# Substitutions in a nanobody directed at a STAS domain protein

The target is a STAS domain-containing protein from Streptosporangiales.

Target sequence: MTQPTPDPAAPAAGLRVEPLIGRTGFQATGEVNAVNRSMWESALDASVAAAGSGALAGPVVHLDLSELTRVDAGGAAAVAASAGRLGPDGRIVLHSPPPHLPRILDVLWPRVPGIEVEP

Starting nanobody, numbered sequentially like the target: QGQLVESGGGLVQPGGSLRLSCADAGSGFATNAVAWYRQAPGKERELVARIEASGGTKYADFVKGRFTISRDNAKSTLYLQMNSLKPEDTAMYYCARIERINTIRIVYWGQGTRVTVSA

Computed backbone of the complex, before any changes:
């Protein structure tokens, strides 16, 4: 008897990431914490790489965070780093983020350009 | 959260005119930039025009003098006068209030008003 293998699309340690249709970026469900940080970072890295190729008006990454309940400081750091990697014309758009995420970004990374919030 | 409500959209013939309005029930209209964006099916929202709290304006290149953005702070209302309309202007038109905290933009969107330009 084989044991069930984990479904890589299932929420690993409380996080699920799903690429968006028709836009560069992903939807996140659950929370970002130390256990799942690498999944969060990998999704951001892939989105930044995809946005840099073929963008006409500057690279844009969209994050649908409407189902995300928490992001710790390390998760916020990854967002800030990704914004920096997109360059001066790049943007990361945070759709419906948990309210503490923009607050953390404002407090700890107040000089990172290119972060936009749609509450 | 702010609430922005657009009106004035409709069906118009090429060469016609429409005046869009956006009533902002939220606080902060007079002290923040406000803008019109549009979104055609399958495309990203794109800036049409922006007006700063100070009155400075910016227009997208495709406007080419056909549209005029204005604001009435006493009524907390944003306007877009659209003249010489073309079929390519067909889109949902969205009002936005754009607040800034350091480098972070917080964008509050209306629900949109449809503009259809066809013979």
């Amino acid at each position: 008897m084989t044991q069930p293998t984990p479904d890589p699309a299932a929420p690993a340690a409380g996080l699920r990431v799903e690429p968006l249709i028709g836009r560069t970026g992903f939807q996140a469900t659950g929370e970002v914490n130390a256990v799942n940080r690498s999944m969060w970072e990998s999704a951001l890295d892939a989105s930044v790489a995809a946005a840099g190729s073929g963008a006409l008006a500057g690279p844009v990454v969209h994050l649908d965070l409407s189902e995300l309940t928490r992001v710790d400081a390390g998760g916020a750091a990854a967002v800030a780093a990704s914004a920096g990697r997109l360059g001066p014309d790049g943007r990361i758009v945070l759709h419906s983020p948990p309210p503490h995420l923009p607050r953390i970004l404002d407090v700890l990374w107040p000089r990172v350009p290119g972060i936009e919030v749609e509450p | 959260q702010g609430q922005l409500v657009e009106s004035g959209g409709g069906l118009v013939q090429p060469g016609g005119s429409l005046r869009l309005s956006c009533a902002d029930a939220g606080s902060g209209f007079a002290t923040n930039a406000v803008a019109w964006y549009r979104q055609a099916p399958g495309k990203e929202r794109e800036l049409v025009a922006r007006i700063e709290a100070s009155g400075g304006t910016k227009y997208a290149d495709f406007v080419k003098g056909r549209f005029t953005i204005s604001r009435d702070n006493a009524k907390s209302t944003l306007y877009l006068q659209m003249n010489s309309l073309k079929p390519e202007d067909t889109a949902m038109y969205y009002c936005a209030r754009i607040e800034r905290i350091n480098t972070i933009r917080i964008v509050y969107w209306g629900q949109g008003t449809r503009v259809t330009v066809s013979a």

All structures and binding effects described here are predictions, and none has been measured.

1. The first variant carries V107F in the nanobody's CDR3 loop, where Val107 rests against target Glu116 and forms a backbone hydrogen bond with target Val117. Predicted binding is much stronger, and the variant becomes the working design. Phe107 has the same partners, so the gain may come from a broad, flat ring covering the aliphatic part of Glu116 better than valine can.

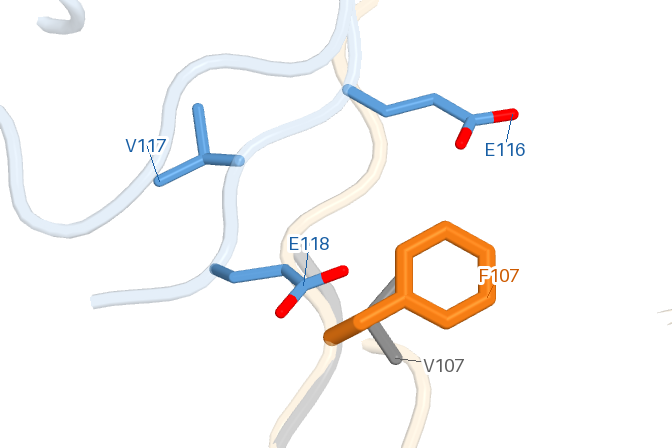
V107F is shown with the old side chain in gray, the new one in orange and target Glu116, Val117 and Glu118 in blue. In every panel, a dashed line is a polar contact in that particular model; the text counts only contacts that most of the models share.

2. I104V shortens binder Ile104, which lies against target Leu105, Asp106 and Ile115. The substitution greatly weakens predicted binding and is dropped. Of those partners, Val104 reaches only Ile115, which suggests that isoleucine's extra carbon is needed to bridge the target's helix and strand.

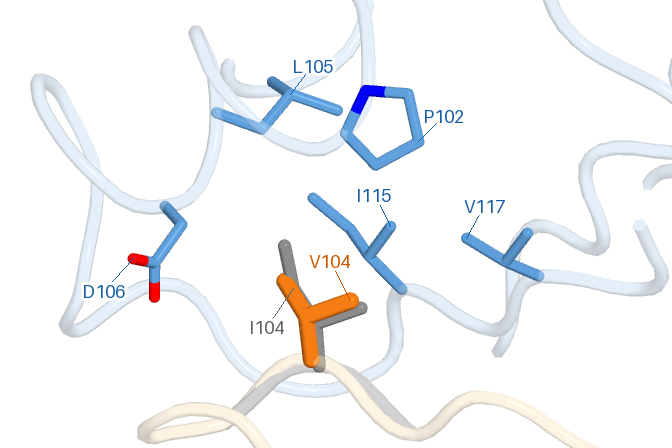
I104V is shown among target Pro102, Leu105, Asp106, Ile115 and Val117.

3. F107N puts a small amide in place of the ring lying on target Glu116. Predicted binding is far weaker, so Phe107 stays. The nanobody cannot be placed with confidence, leaving its contacts unknown, but asparagine probably offers too little nonpolar surface.

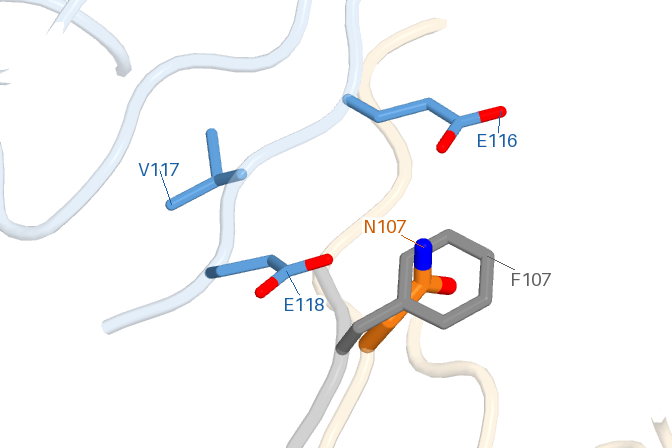
F107N is shown beside target Glu116, Val117 and Glu118.

4. F107R exchanges the same ring for a positively charged side chain next to target Glu116. This variant is set aside, with much weaker predicted binding. No reliable arrangement of the complex emerges, and an opposite charge on a flexible chain appears unable to replace aromatic packing.

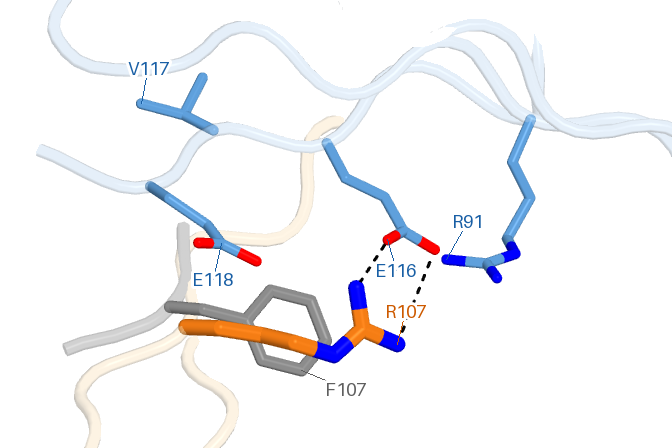
F107R is shown with target Arg91, Glu116, Val117 and Glu118.

5. F107L+Y108I makes two aromatic binder residues aliphatic: Phe107, on target Glu116, and Tyr108, on target Pro119. Predicted binding weakens sharply, and neither substitution is kept. Both contacts persist, as does the backbone bond to target Val117. Branched side chains may fit these surfaces less well than rings, although this variant cannot apportion the loss.

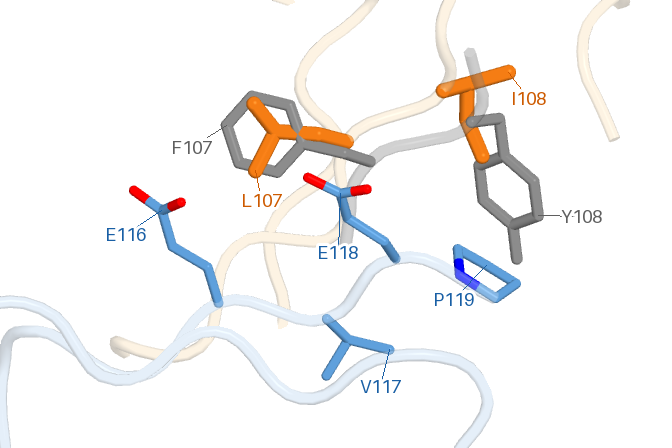
F107L+Y108I is shown along target residues Glu116 to Pro119.

6. T103R+Y108L replaces binder Thr103, which hydrogen-bonds to the backbone of target Pro110 and Val112 and touches Arg111 and Val112, together with binder Tyr108 on target Pro119. Predicted binding is weaker, and the working design stands. The new Arg103 touches target Arg111 without those hydrogen bonds, while Leu108 still meets target Pro119. A bulky cation beside another arginine, the missing ring, or both could be responsible.

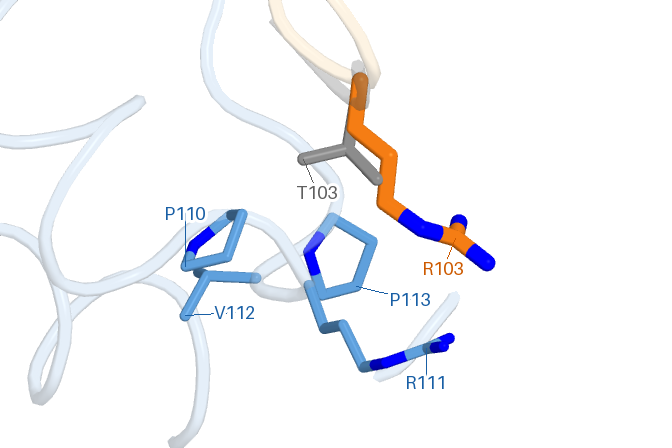
T103R is shown beside target Pro110, Arg111, Val112 and Pro113.

7. I106L+F107L introduces leucine at binder Ile106, which contacts target Val117 and Pro119, and at Phe107, which covers target Glu116. The pair gives far weaker predicted binding and is discarded. The model finds no dependable placement, perhaps because reshaping two adjacent side chains disturbs backbone pairing with the target strand.

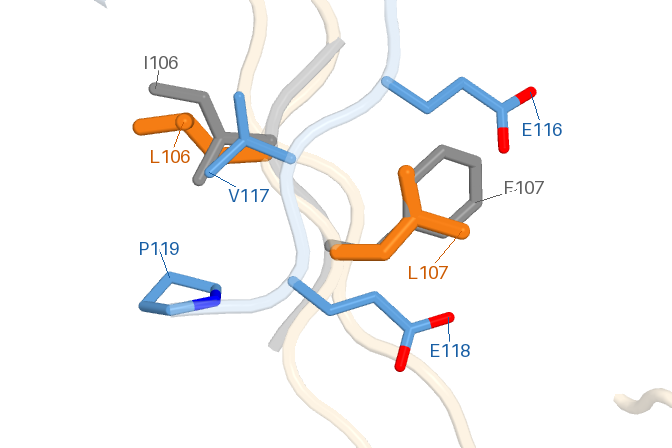
I106L+F107L is shown with target Glu116, Val117, Glu118 and Pro119.

8. T103A trims the binder threonine that bonds to the backbone of target Pro110 and Val112. Predicted binding strengthens, and Ala103 joins Phe107 in the working design. The alanine touches target Arg111 and bonds through its own backbone to that of target Pro110. A smaller side chain may let the two loops settle together more easily, outweighing the lost bond to Val112.

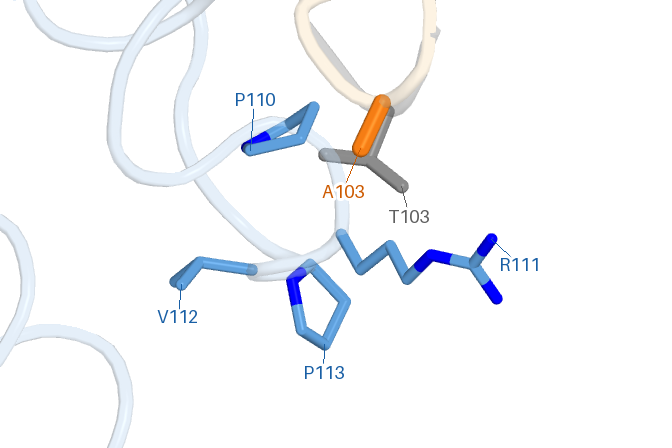
T103A is shown against the target segment from Pro110 to Pro113.

9. I104E+I106F places a charge at binder Ile104, now surrounded by target Pro102, Leu105, Asp106 and Ile115, and a ring at Ile106, which meets target Val117 and Pro119. With predicted binding much weaker, neither is adopted. The complex is too uncertain to assign contacts. A carboxylate would plausibly be costly in a largely nonpolar site beside an aspartate, and the phenylalanine may also crowd its neighbors.

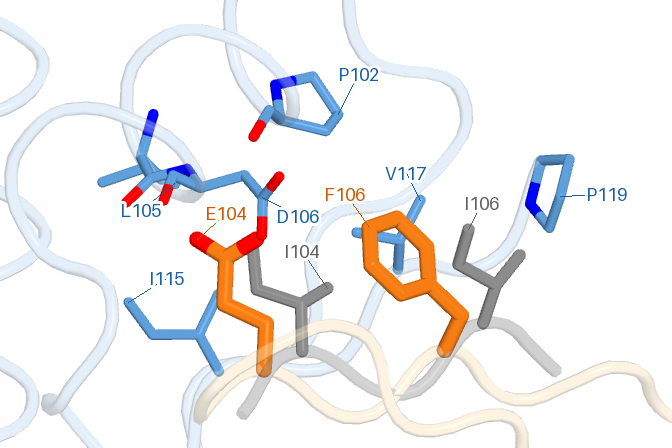
I104E+I106F is shown with target Pro102, Leu105, Asp106, Ile115, Val117 and Pro119.

10. I106M gives the binder a longer, unbranched side chain where isoleucine touches target Val117 and Pro119. The result is weaker predicted binding, and Ile106 is retained. Methionine reaches both residues, so the contacts alone do not explain the loss; its flexibility may make it costlier to hold in place.

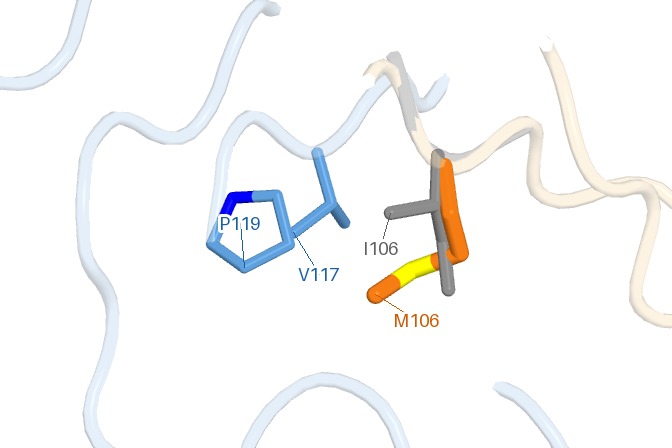
I106M is shown beside target Val117 and Pro119.

11. N102K substitutes lysine for binder Asn102, a hydrogen-bond partner of target Asp106. Predicted binding falls steeply, and the substitution is rejected. Lys102 lies against the aspartate but forms neither a hydrogen bond nor a salt bridge. This part of the loop may accommodate a long, charged side chain poorly.

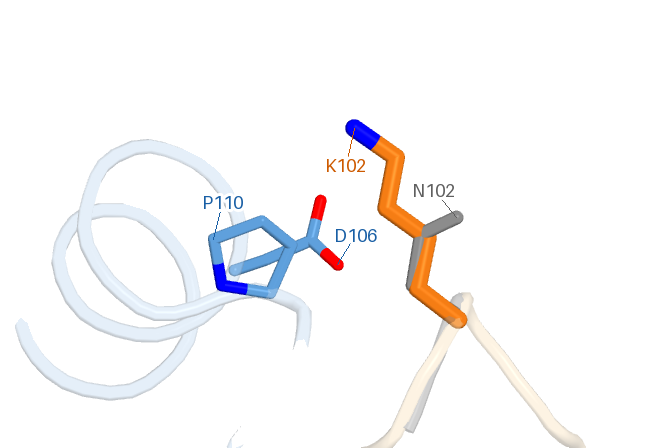
N102K is shown with target Asp106 and Pro110.

12. R105K alters binder Arg105, which forms a salt bridge with target Glu116 and pairs its backbone with target Ile115 and Val117. Predicted binding is essentially unchanged, and the working design keeps arginine. Lys105 preserves the backbone bonds but loses the contact with Glu116, implying that the salt bridge contributes little.

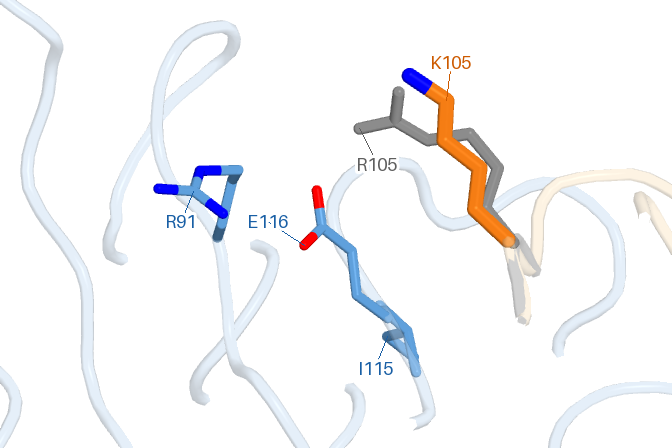
R105K is shown with target Arg91, Ile115 and Glu116.

13. I106V+Y108F removes a carbon from binder Ile106, on target Val117 and Pro119, and the hydroxyl from binder Tyr108, also on Pro119. Together they weaken predicted binding and are not carried forward. The new residues keep the same partners, leaving the cause unclear, though looser packing at either position is possible.

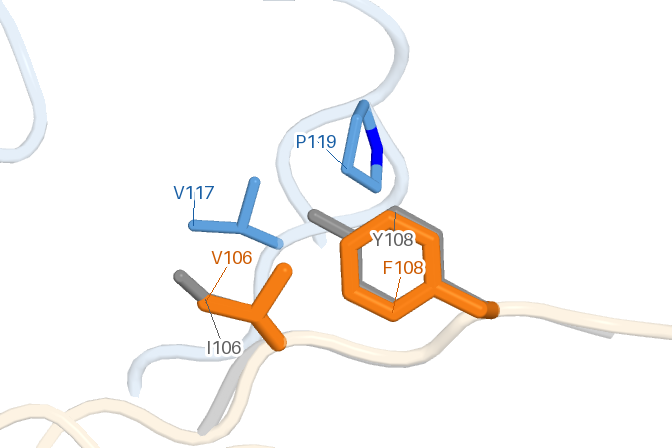
I106V+Y108F is shown next to target Val117 and Pro119.

14. F107L alone replaces the binder ring over target Glu116. Predicted binding is weaker, so phenylalanine remains. Leu107 maintains that contact and the backbone bond to target Val117. As with valine, hydrophobicity without the flat aromatic surface seems less effective here.

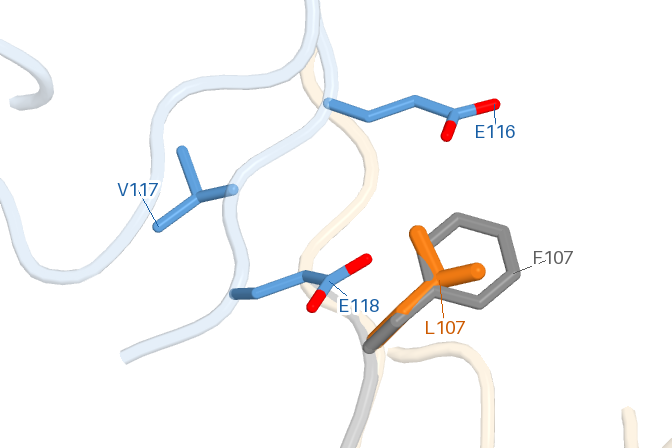
F107L is shown beside target Glu116, Val117 and Glu118.

15. I104T+Y108P changes binder Ile104, nestled among target Pro102, Leu105, Asp106 and Ile115, and binder Tyr108, on target Pro119. A large loss of predicted binding leaves the working design as it is. No trustworthy pose is obtained. Threonine may be too small and polar for its site, while proline removes an aromatic ring and could distort the backbone.

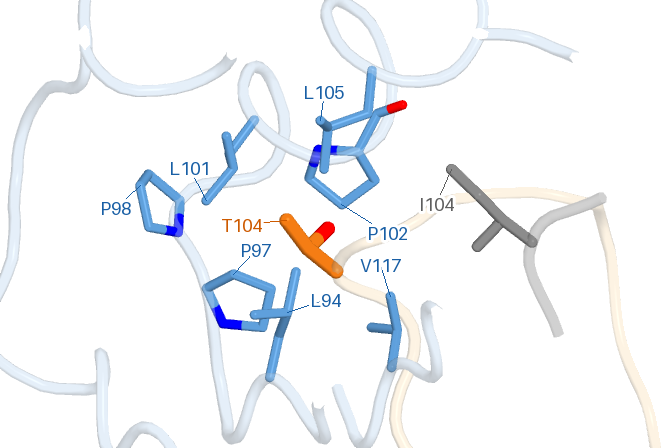
I104T is shown with the variant laid onto the earlier design's pose, near target residues including Pro102, Leu105 and Val117.

16. I101L+N102G changes two binder residues at target Asp106, which Ile101 touches and Asn102 hydrogen-bonds. Predicted binding is stronger, and both substitutions enter the working design. The binder's Leu101 reaches target Pro102 as well as Asp106, while Gly102 only grazes the aspartate. Binder Ala103 loses its contact with target Arg111, and Ile104 its contact with target Leu105. Glycine may let the loop shift so that leucine covers more of the helix, but neither substitution can be credited alone.

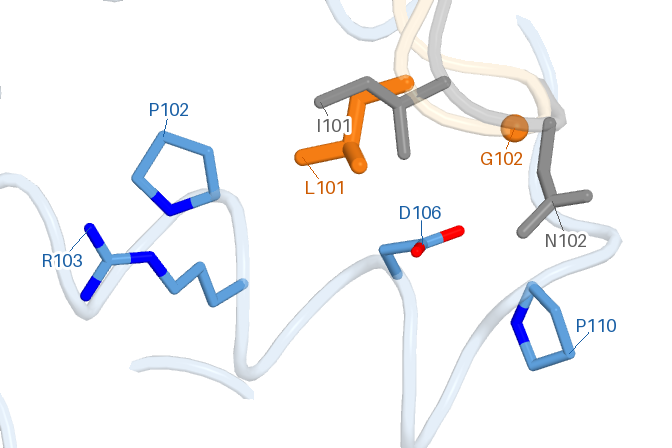
I101L+N102G is shown with target Pro102, Arg103, Asp106 and Pro110.

The best design of the series carries I101L+N102G+T103A+V107F. Its interface is modelled with confidence, and its predicted binding is far stronger than that of the starting nanobody.

Final sequence: QGQLVESGGGLVQPGGSLRLSCADAGSGFATNAVAWYRQAPGKERELVARIEASGGTKYADFVKGRFTISRDNAKSTLYLQMNSLKPEDTAMYYCARIERLGAIRIFYWGQGTRVTVSA

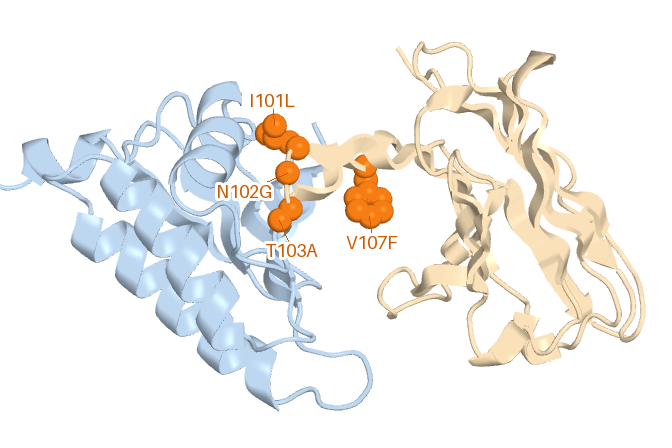
The whole final complex is shown with the target in pale blue, the binder in pale orange and the side chains that differ from the start as orange spheres.

Against this target, the predictions favor a CDR3 that pairs with the strand at target Ile115 and Val117 through the backbone of binder residues 105 and 107. Position 105 accepts arginine or lysine, whereas position 107 prefers phenylalanine over target Glu116. Isoleucine is favored at binder position 104, between the target's helix and strand, and at 106, against target Val117 and Pro119. Binder Tyr108 also appears worth keeping, although it is only ever replaced alongside another residue. In the framework, Trp109 meets target Glu118 and Glu44 meets target Val60 and His62, but neither contribution is tested.

Near the target's helix and the following loop, the predictions favor binder Leu101 with Gly102, followed by a small Ala103. They disfavor lysine at 102, a shorter side chain at 104, methionine at 106, and aliphatic, polar or charged replacements at 107. Although the site is acidic, none of the variants that add positive charge improves predicted binding, which seems to depend more on backbone pairing and closely fitting nonpolar side chains.